Substitutions in a nanobody against a PRC-barrel domain-containing protein

The surface this nanobody covers on its target, a PRC-barrel domain-containing protein, spans strands, helices and loops, and mixes hydrophobic side chains with charged ones. Every structure and effect described here comes from computational prediction, not measurement.

The target sequence is: MVSMLAEITELYDTKVYSDKGILIGAVKDIILDTDEQSIYGLYIENTNQDLVEGGSAISIPFRWIKAVGEIILLKKFPQKVKVPQTKDEI

The starting nanobody is: DVQLVESGGGLVQAGGSLRLSCAASGFTFSNNSMYWGRQAPGKGREWVSDINFLGTKKYYASSVKGRFTISRDNAKNTLYLQMNNLKPEDTALYYCVKMIPGILSVDRVWGQGTQVTVSS

Backbone model:
């Protein structure tokens, strides 16, 4: 459990930008995984429809983050995200 | 294996109250945000409420806001939904839901559900 302390509460509602500087959305939730001793990723709900089909919710892996400050900047992000089929015990 | 077991449903008169519980196992409950969903007869599944892992962020569908309260007890690995002032349109199978994150995607695990029937 490294570096999850004060930063977790500061990440909520933080705006997330693609590597091209385009707003993706705001952090709705932080996904933890205690088995890996770190933050697994960021959950963003109402996403930018120009980048994410239908404005669908996405999970962004934490390793994609380039910088955290007043905003979160990603190292990479696809030109367009198509939401994959939900896995409901397929 | 993740298991979500809902309970507390039943038959209740309009204006009544019920408290739903969801017993969770197979994952670290206290590190996971949790969700309630429901499915009315002949309808698709509908989001009802969710709560973050800290219990500090709670969200509600507009149809239930002010009447339903989500809560969690991390020591007991249990999620709750207090439902007050129940209406016939709240009749549904209620599900406890856990998110499964993926790369630029999310998936969900659903429990078996607990039936809530509200008579007029």

Numbering is sequential along each chain, with no antibody scheme. Residues belong to the binder unless marked as the target's.

In CDR2, Lys57 rests against target Tyr12 and forms a salt bridge with target Asp13. What does Lys57→Arg do? The modelled interaction gets stronger, and this variant becomes the current lead. Arginine keeps both contacts, and its flat guanidinium group may better suit a ring beside a carboxylate.

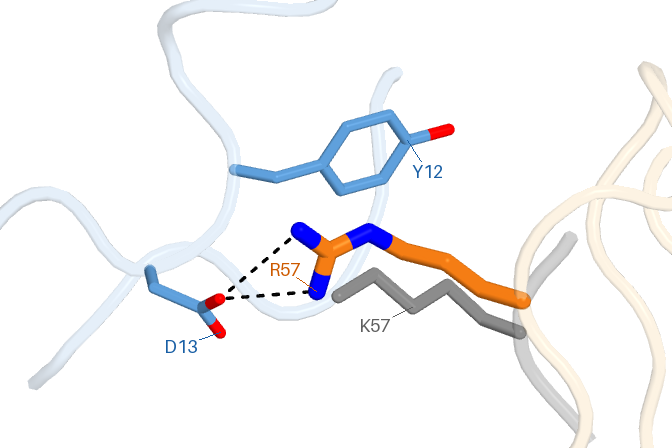
Lys57→Arg beside target Tyr12 and Asp13, with the old side chain gray, the new one orange and target residues blue. These views use one predicted model apiece and draw its polar contacts as dashes; a bond that most other predictions lack is treated as absent in the text.

Gly102 in CDR3 hydrogen-bonds through its backbone to target Ser59. What comes of Gly102→Tyr? The substitution is predicted to be neutral and is not kept. The backbone bond persists, and the ring finds no new partner.

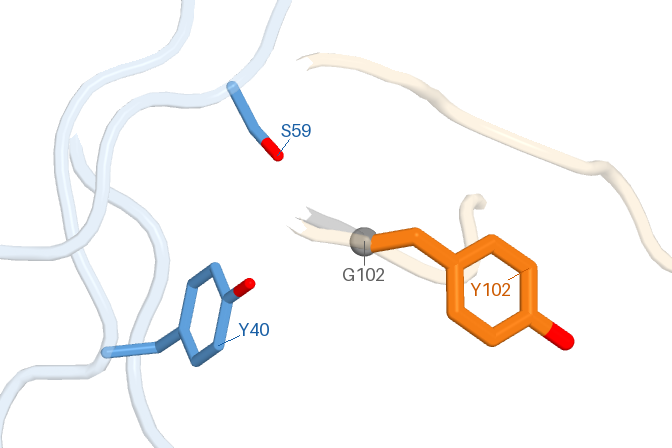
Gly102→Tyr near target Tyr40 and Ser59.

Next door, Pro101 lies against target Ile31 and Tyr40. How does Pro101→Met fare? Computed binding goes down. Methionine keeps those partners and adds target Tyr43 and Ser59, so proline's rigidity may matter more than extra contact.

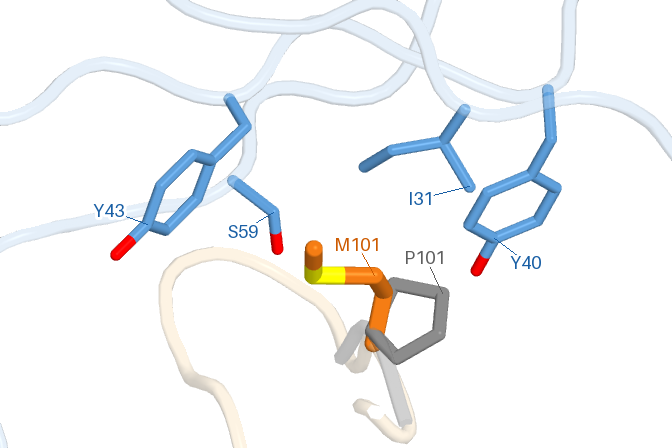
Pro101→Met among target Ile31, Tyr40, Tyr43 and Ser59.

What about Gly102→Arg + Arg108→Tyr, replacing the glycine bonded to target Ser59 and a CDR3 arginine touching target Ile90? The predicted effect is positive, and both are carried forward. Arg102 retains the backbone bond, while Tyr108 hydrogen-bonds to target Tyr43. Ser105 also pairs backbones with target Ser59, and Val106 reaches target Ile58. The loop may sit better along this strand, though neither substitution can take sole credit.

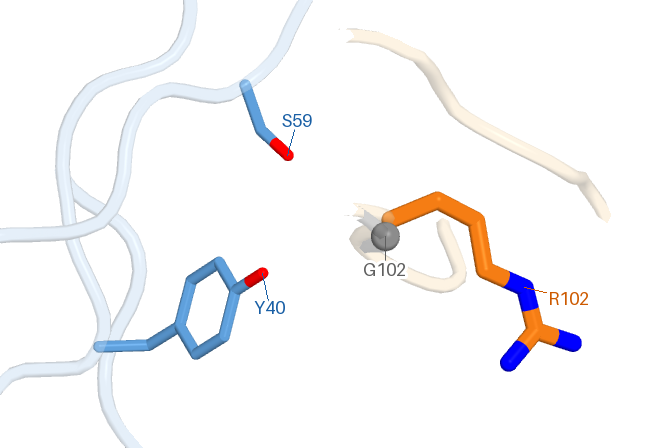
Gly102→Arg near target Tyr40 and Ser59.

How does Pro101→Trp do in proline's place against target Ile31 and Tyr40? The modelled interaction gets weaker. Tryptophan touches target Ile31 and Ser59, and Ser105 loses its backbone pairing. The bulky ring probably shifts a loop that proline helps shape.

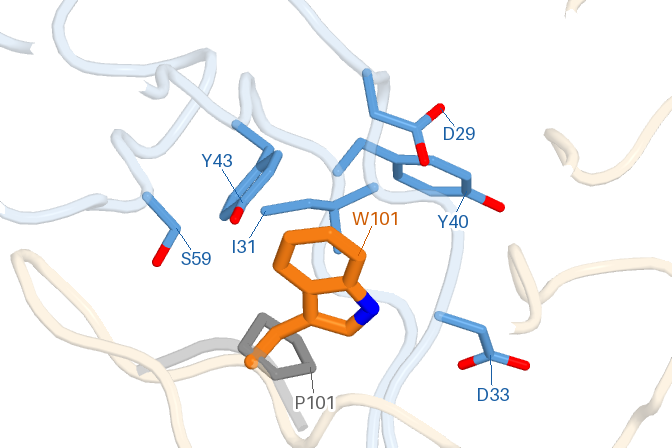
Pro101→Trp with target Ile31, Tyr40, Tyr43 and Ser59.

Arg57 engages target Tyr12 and Asp13, and Ser105 in CDR3 bonds to target Ser59. What follows from Arg57→Asn + Ser105→Phe? This round is predicted to be deleterious. Asn57 only grazes target Tyr12 and makes no salt bridge, while Phe105 trades its hydrogen bonds for contact with target Pro84. Either loss could be responsible.

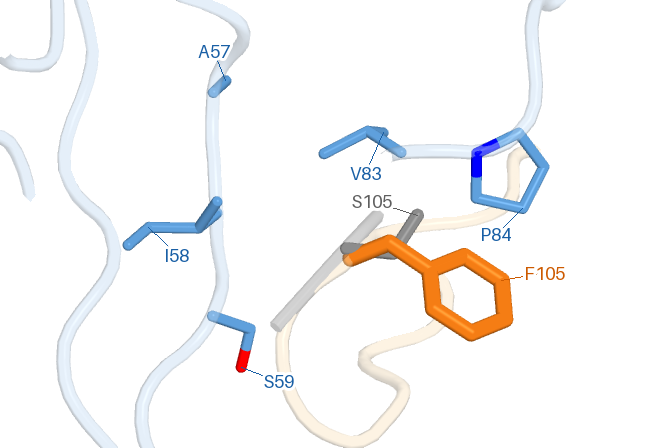
Ser105→Phe with target Ile58, Ser59, Val83 and Pro84.

Tyr35 in CDR1 brushes target Asp29 and Tyr43. With Ser105 still bonded to target Ser59, which way does Tyr35→Ser + Ser105→Ile go? Down goes computed binding. Ser35 has no lasting target contact, and Ile105 loses the hydrogen bonds. Asp50 also ends up near target Glu45, where like charges may repel.

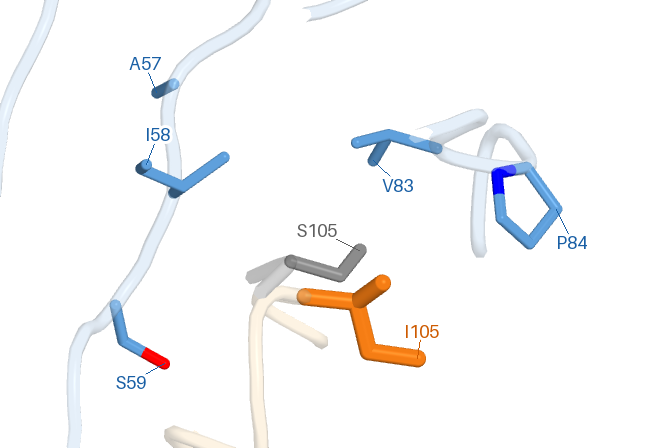
Ser105→Ile with target Ser59, Val83 and Pro84.

What if Tyr35→Met alone changes that light touch on target Asp29 and Tyr43? The predicted effect is negative. Methionine makes no consistent contact with the target. Such a small loss explains little, but the aromatic ring may support the neighboring binder loops.

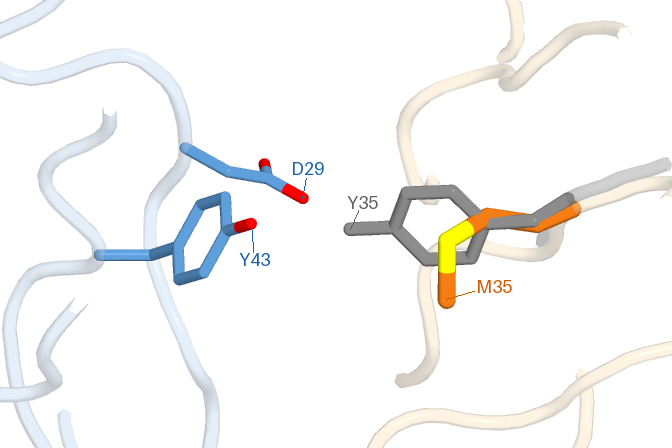
Tyr35→Met near target Asp29 and Tyr43.

Arg57 meets target Tyr12 and Asp13, and Tyr108 bonds to target Tyr43. Where does Arg57→Phe + Tyr108→Glu take the design? The modelled interaction gets much weaker. The binder cannot be placed reliably, so its new contacts are unknown. Removing a positive charge and adding a negative one may suit this acid-rich surface poorly.

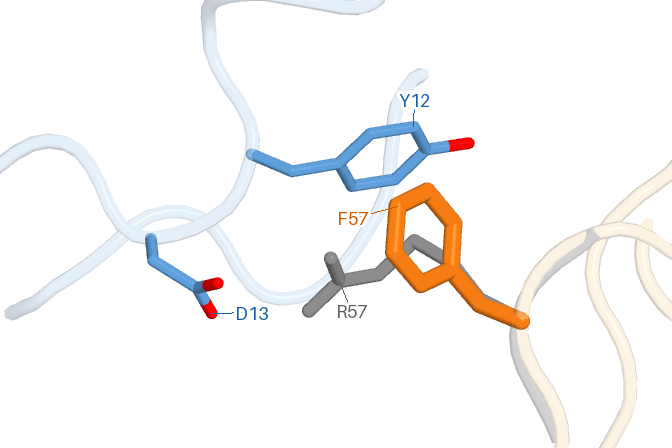
Arg57→Phe, overlaid on the earlier design's pose, beside target Tyr12 and Asp13.

And Pro101→Glu, at the position facing target Ile31 and Tyr40? Computed binding drops sharply, and no dependable arrangement of the complex emerges. A carboxylate probably fits badly against these largely nonpolar partners, and proline's backbone constraint is gone too.

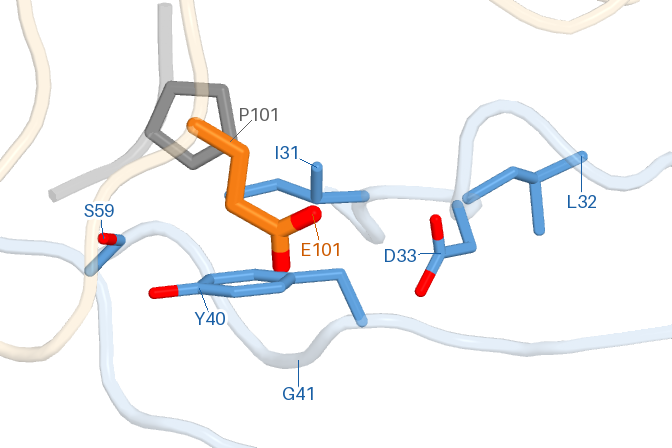
Pro101→Glu, overlaid on the earlier design's pose, near target Ile31, Asp33 and Tyr40.

Ser105 holds target Ser59 by hydrogen bonds. What happens when Ser105→Gly removes its side chain? The predicted effect is neutral, so the current lead keeps serine. Glycine makes the same backbone bonds, which suggests that the hydroxyl is dispensable.

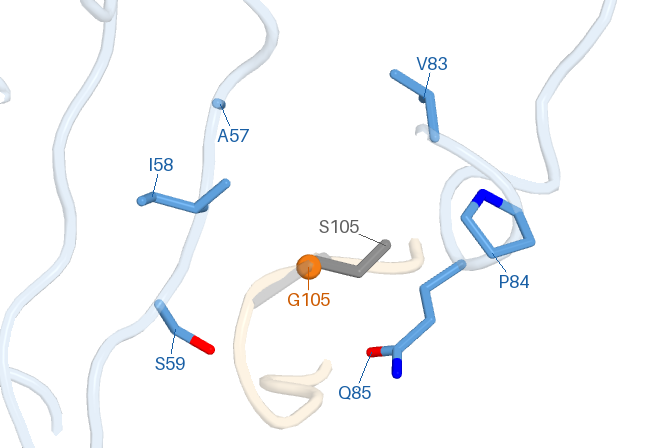
Ser105→Gly with target Ala57, Ile58, Ser59 and Pro84.

Thr28 in CDR1 skims target Thr34, and Arg102 has its backbone bond to target Ser59. What does Thr28→His + Arg102→Tyr bring? Computed binding goes up, and both enter the current lead. His28 settles against target Thr34, Tyr102 lies on target Lys87 and Asp88, and Asn52 gains packing with target Tyr12. These gains apparently outweigh the loss of backbone pairing at Ser105. Tyr102 was neutral earlier, but in a different background, so the credit cannot be divided.

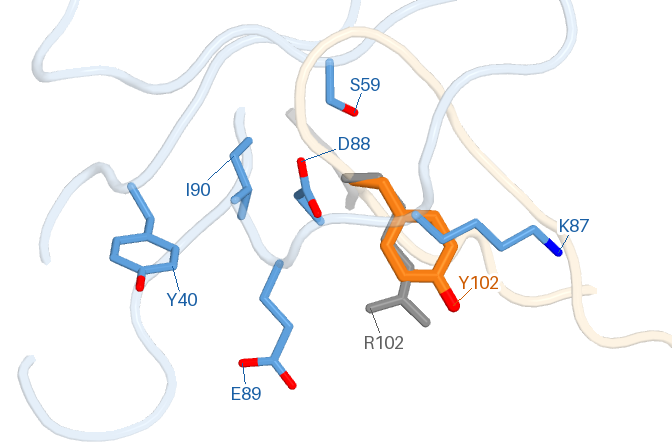
Arg102→Tyr with target Ser59, Lys87 and Asp88.

With Tyr35 near target Asp29 and Tyr43, and Tyr102 on target Lys87 and Asp88, how does Tyr35→Val + Tyr102→Phe turn out? It is predicted to be strongly deleterious. Val35 lacks stable contact, and Phe102 leaves the charged pair and returns to the backbone bond with target Ser59. Either may contribute, and every round replacing Tyr35 has fared worse.

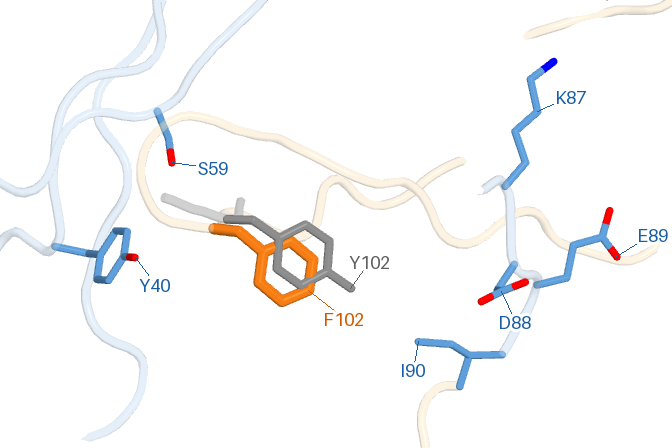
Tyr102→Phe with target Ser59, Lys87 and Asp88.

Leu104 in CDR3 pairs backbones with target Ser59 and nestles among target Trp64, Phe77, Pro78 and Val81. What does this pocket make of Leu104→Phe? The modelled interaction becomes far weaker. Phenylalanine keeps those contacts and adds target Ile60, but Ile103 loses target Trp64. The larger ring may fit only by displacing its neighbor.

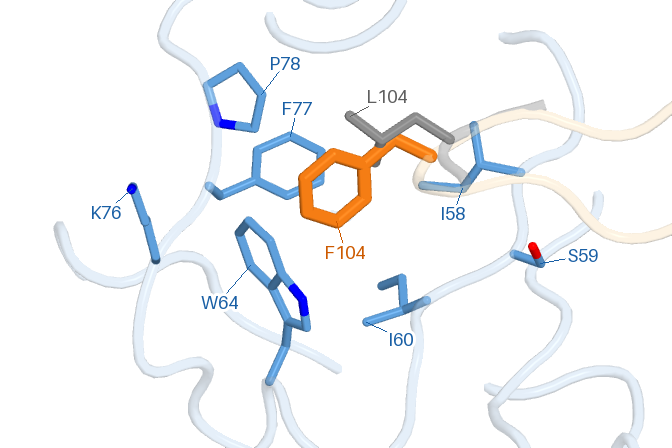
Leu104→Phe among target Ile60, Trp64, Phe77 and Pro78.

Ser33 in CDR1 hydrogen-bonds to target Asp29. Ile103 touches target Pro61, Trp64 and Asp88 through Ile90, pairing backbones with that aspartate. What results from Ser33→Tyr + Ile103→Ser? The predicted effect is strongly negative. Tyr33 touches target Lys28, Asp29 and Tyr43 without the hydrogen bond. Ser103 keeps target Pro61 and bonds through its backbone to target Tyr40, but releases the rest. Lost polar pairing and lost hydrophobic cover are both plausible causes.

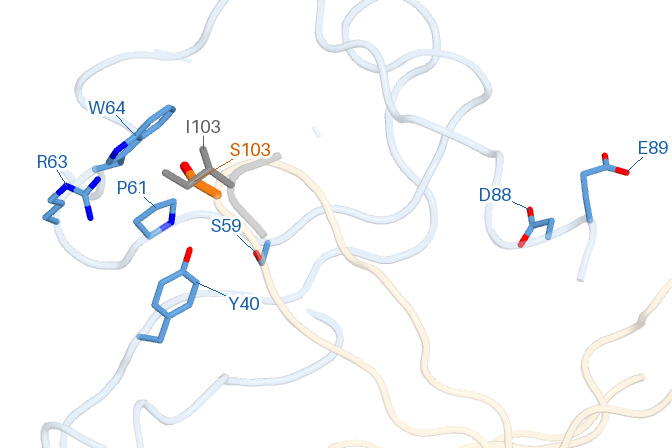
Ile103→Ser with target Tyr40, Pro61, Trp64 and Asp88.

In CDR2, Asn52 hydrogen-bonds to and leans on target Tyr12, while Phe53 covers target Leu5 and Leu32. How about Asn52→Trp + Phe53→Tyr? Computed binding falls steeply. Trp52 touches target Tyr12 without the bond, and Tyr53 retains only target Leu32. The missing bond may be costly, as may a hydroxyl beside leucines.

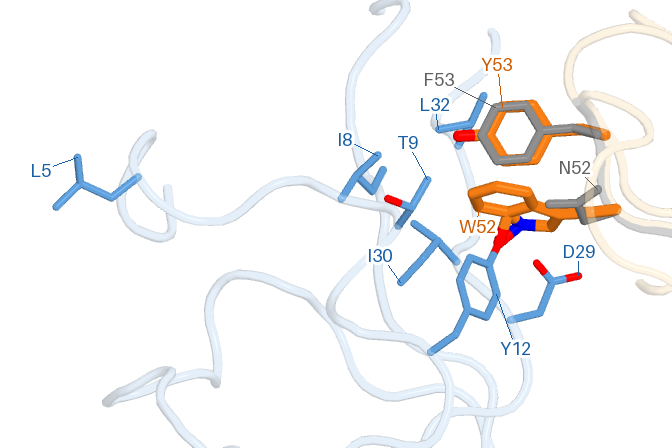
Asn52→Trp + Phe53→Tyr near target Leu5, Tyr12 and Leu32.

Asn52 bonds to target Tyr12, and Ser105 now sits loosely by target Ala57 through Ser59, Gln85 and Thr86. What does Asn52→Trp + Ser105→Val do? The modelled interaction weakens greatly. Trp52 contacts target Thr9 and Tyr12, and Val105 meets target Pro84. Both Trp52 variants lose the hydrogen bond and the contact between Phe53 and target Leu5, which casts suspicion on tryptophan without isolating it.

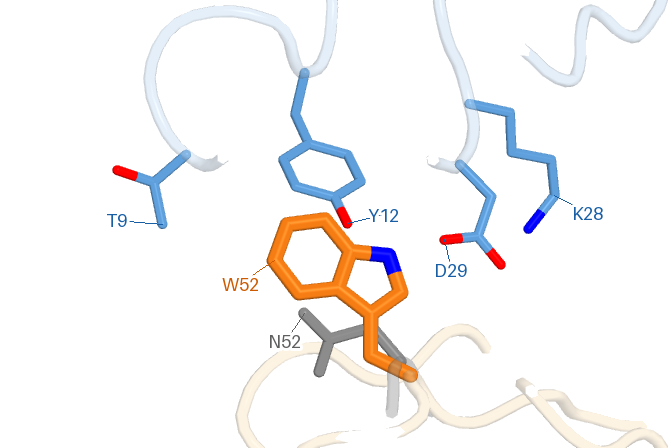
Asn52→Trp with target Thr9, Tyr12, Lys28 and Asp29.

The best design of the series carries Thr28→His + Lys57→Arg + Gly102→Tyr + Arg108→Tyr. Its predicted interaction is far stronger than that of the start, with moderate confidence in the modelled interface.

Its sequence is: DVQLVESGGGLVQAGGSLRLSCAASGFHFSNNSMYWGRQAPGKGREWVSDINFLGTRKYYASSVKGRFTISRDNAKNTLYLQMNNLKPEDTALYYCVKMIPYILSVDYVWGQGTQVTVSS

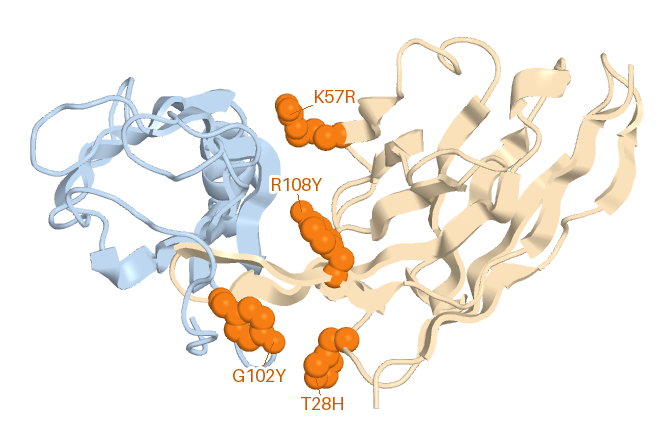
The whole final complex, with the target pale blue, the binder pale orange and side chains that differ from the start as orange spheres.

What, then, does this target want? The predictions favor a CDR3 with rigid Pro101 against target Ile31, and aliphatic Ile103 and Leu104 around target Trp64, with the leucine's backbone paired to target Ser59. They favor a small residue at binder position 105. Tyr108 bonding to target Tyr43, Tyr102 on target Lys87 and Asp88, and His28 on target Thr34 also suit the model, though each is supported only as part of a pair.

Elsewhere, the predictions favor Arg57 beside target Tyr12 and Asp13, compact hydrogen-bonding side chains at binder positions 33 and 52, Phe53 against the target's leucines, and an intact Tyr35. They argue against replacing Pro101, adding acidic residues at the interface, or enlarging binder positions 52, 104 and 105, even when the larger side chain touches more of the target.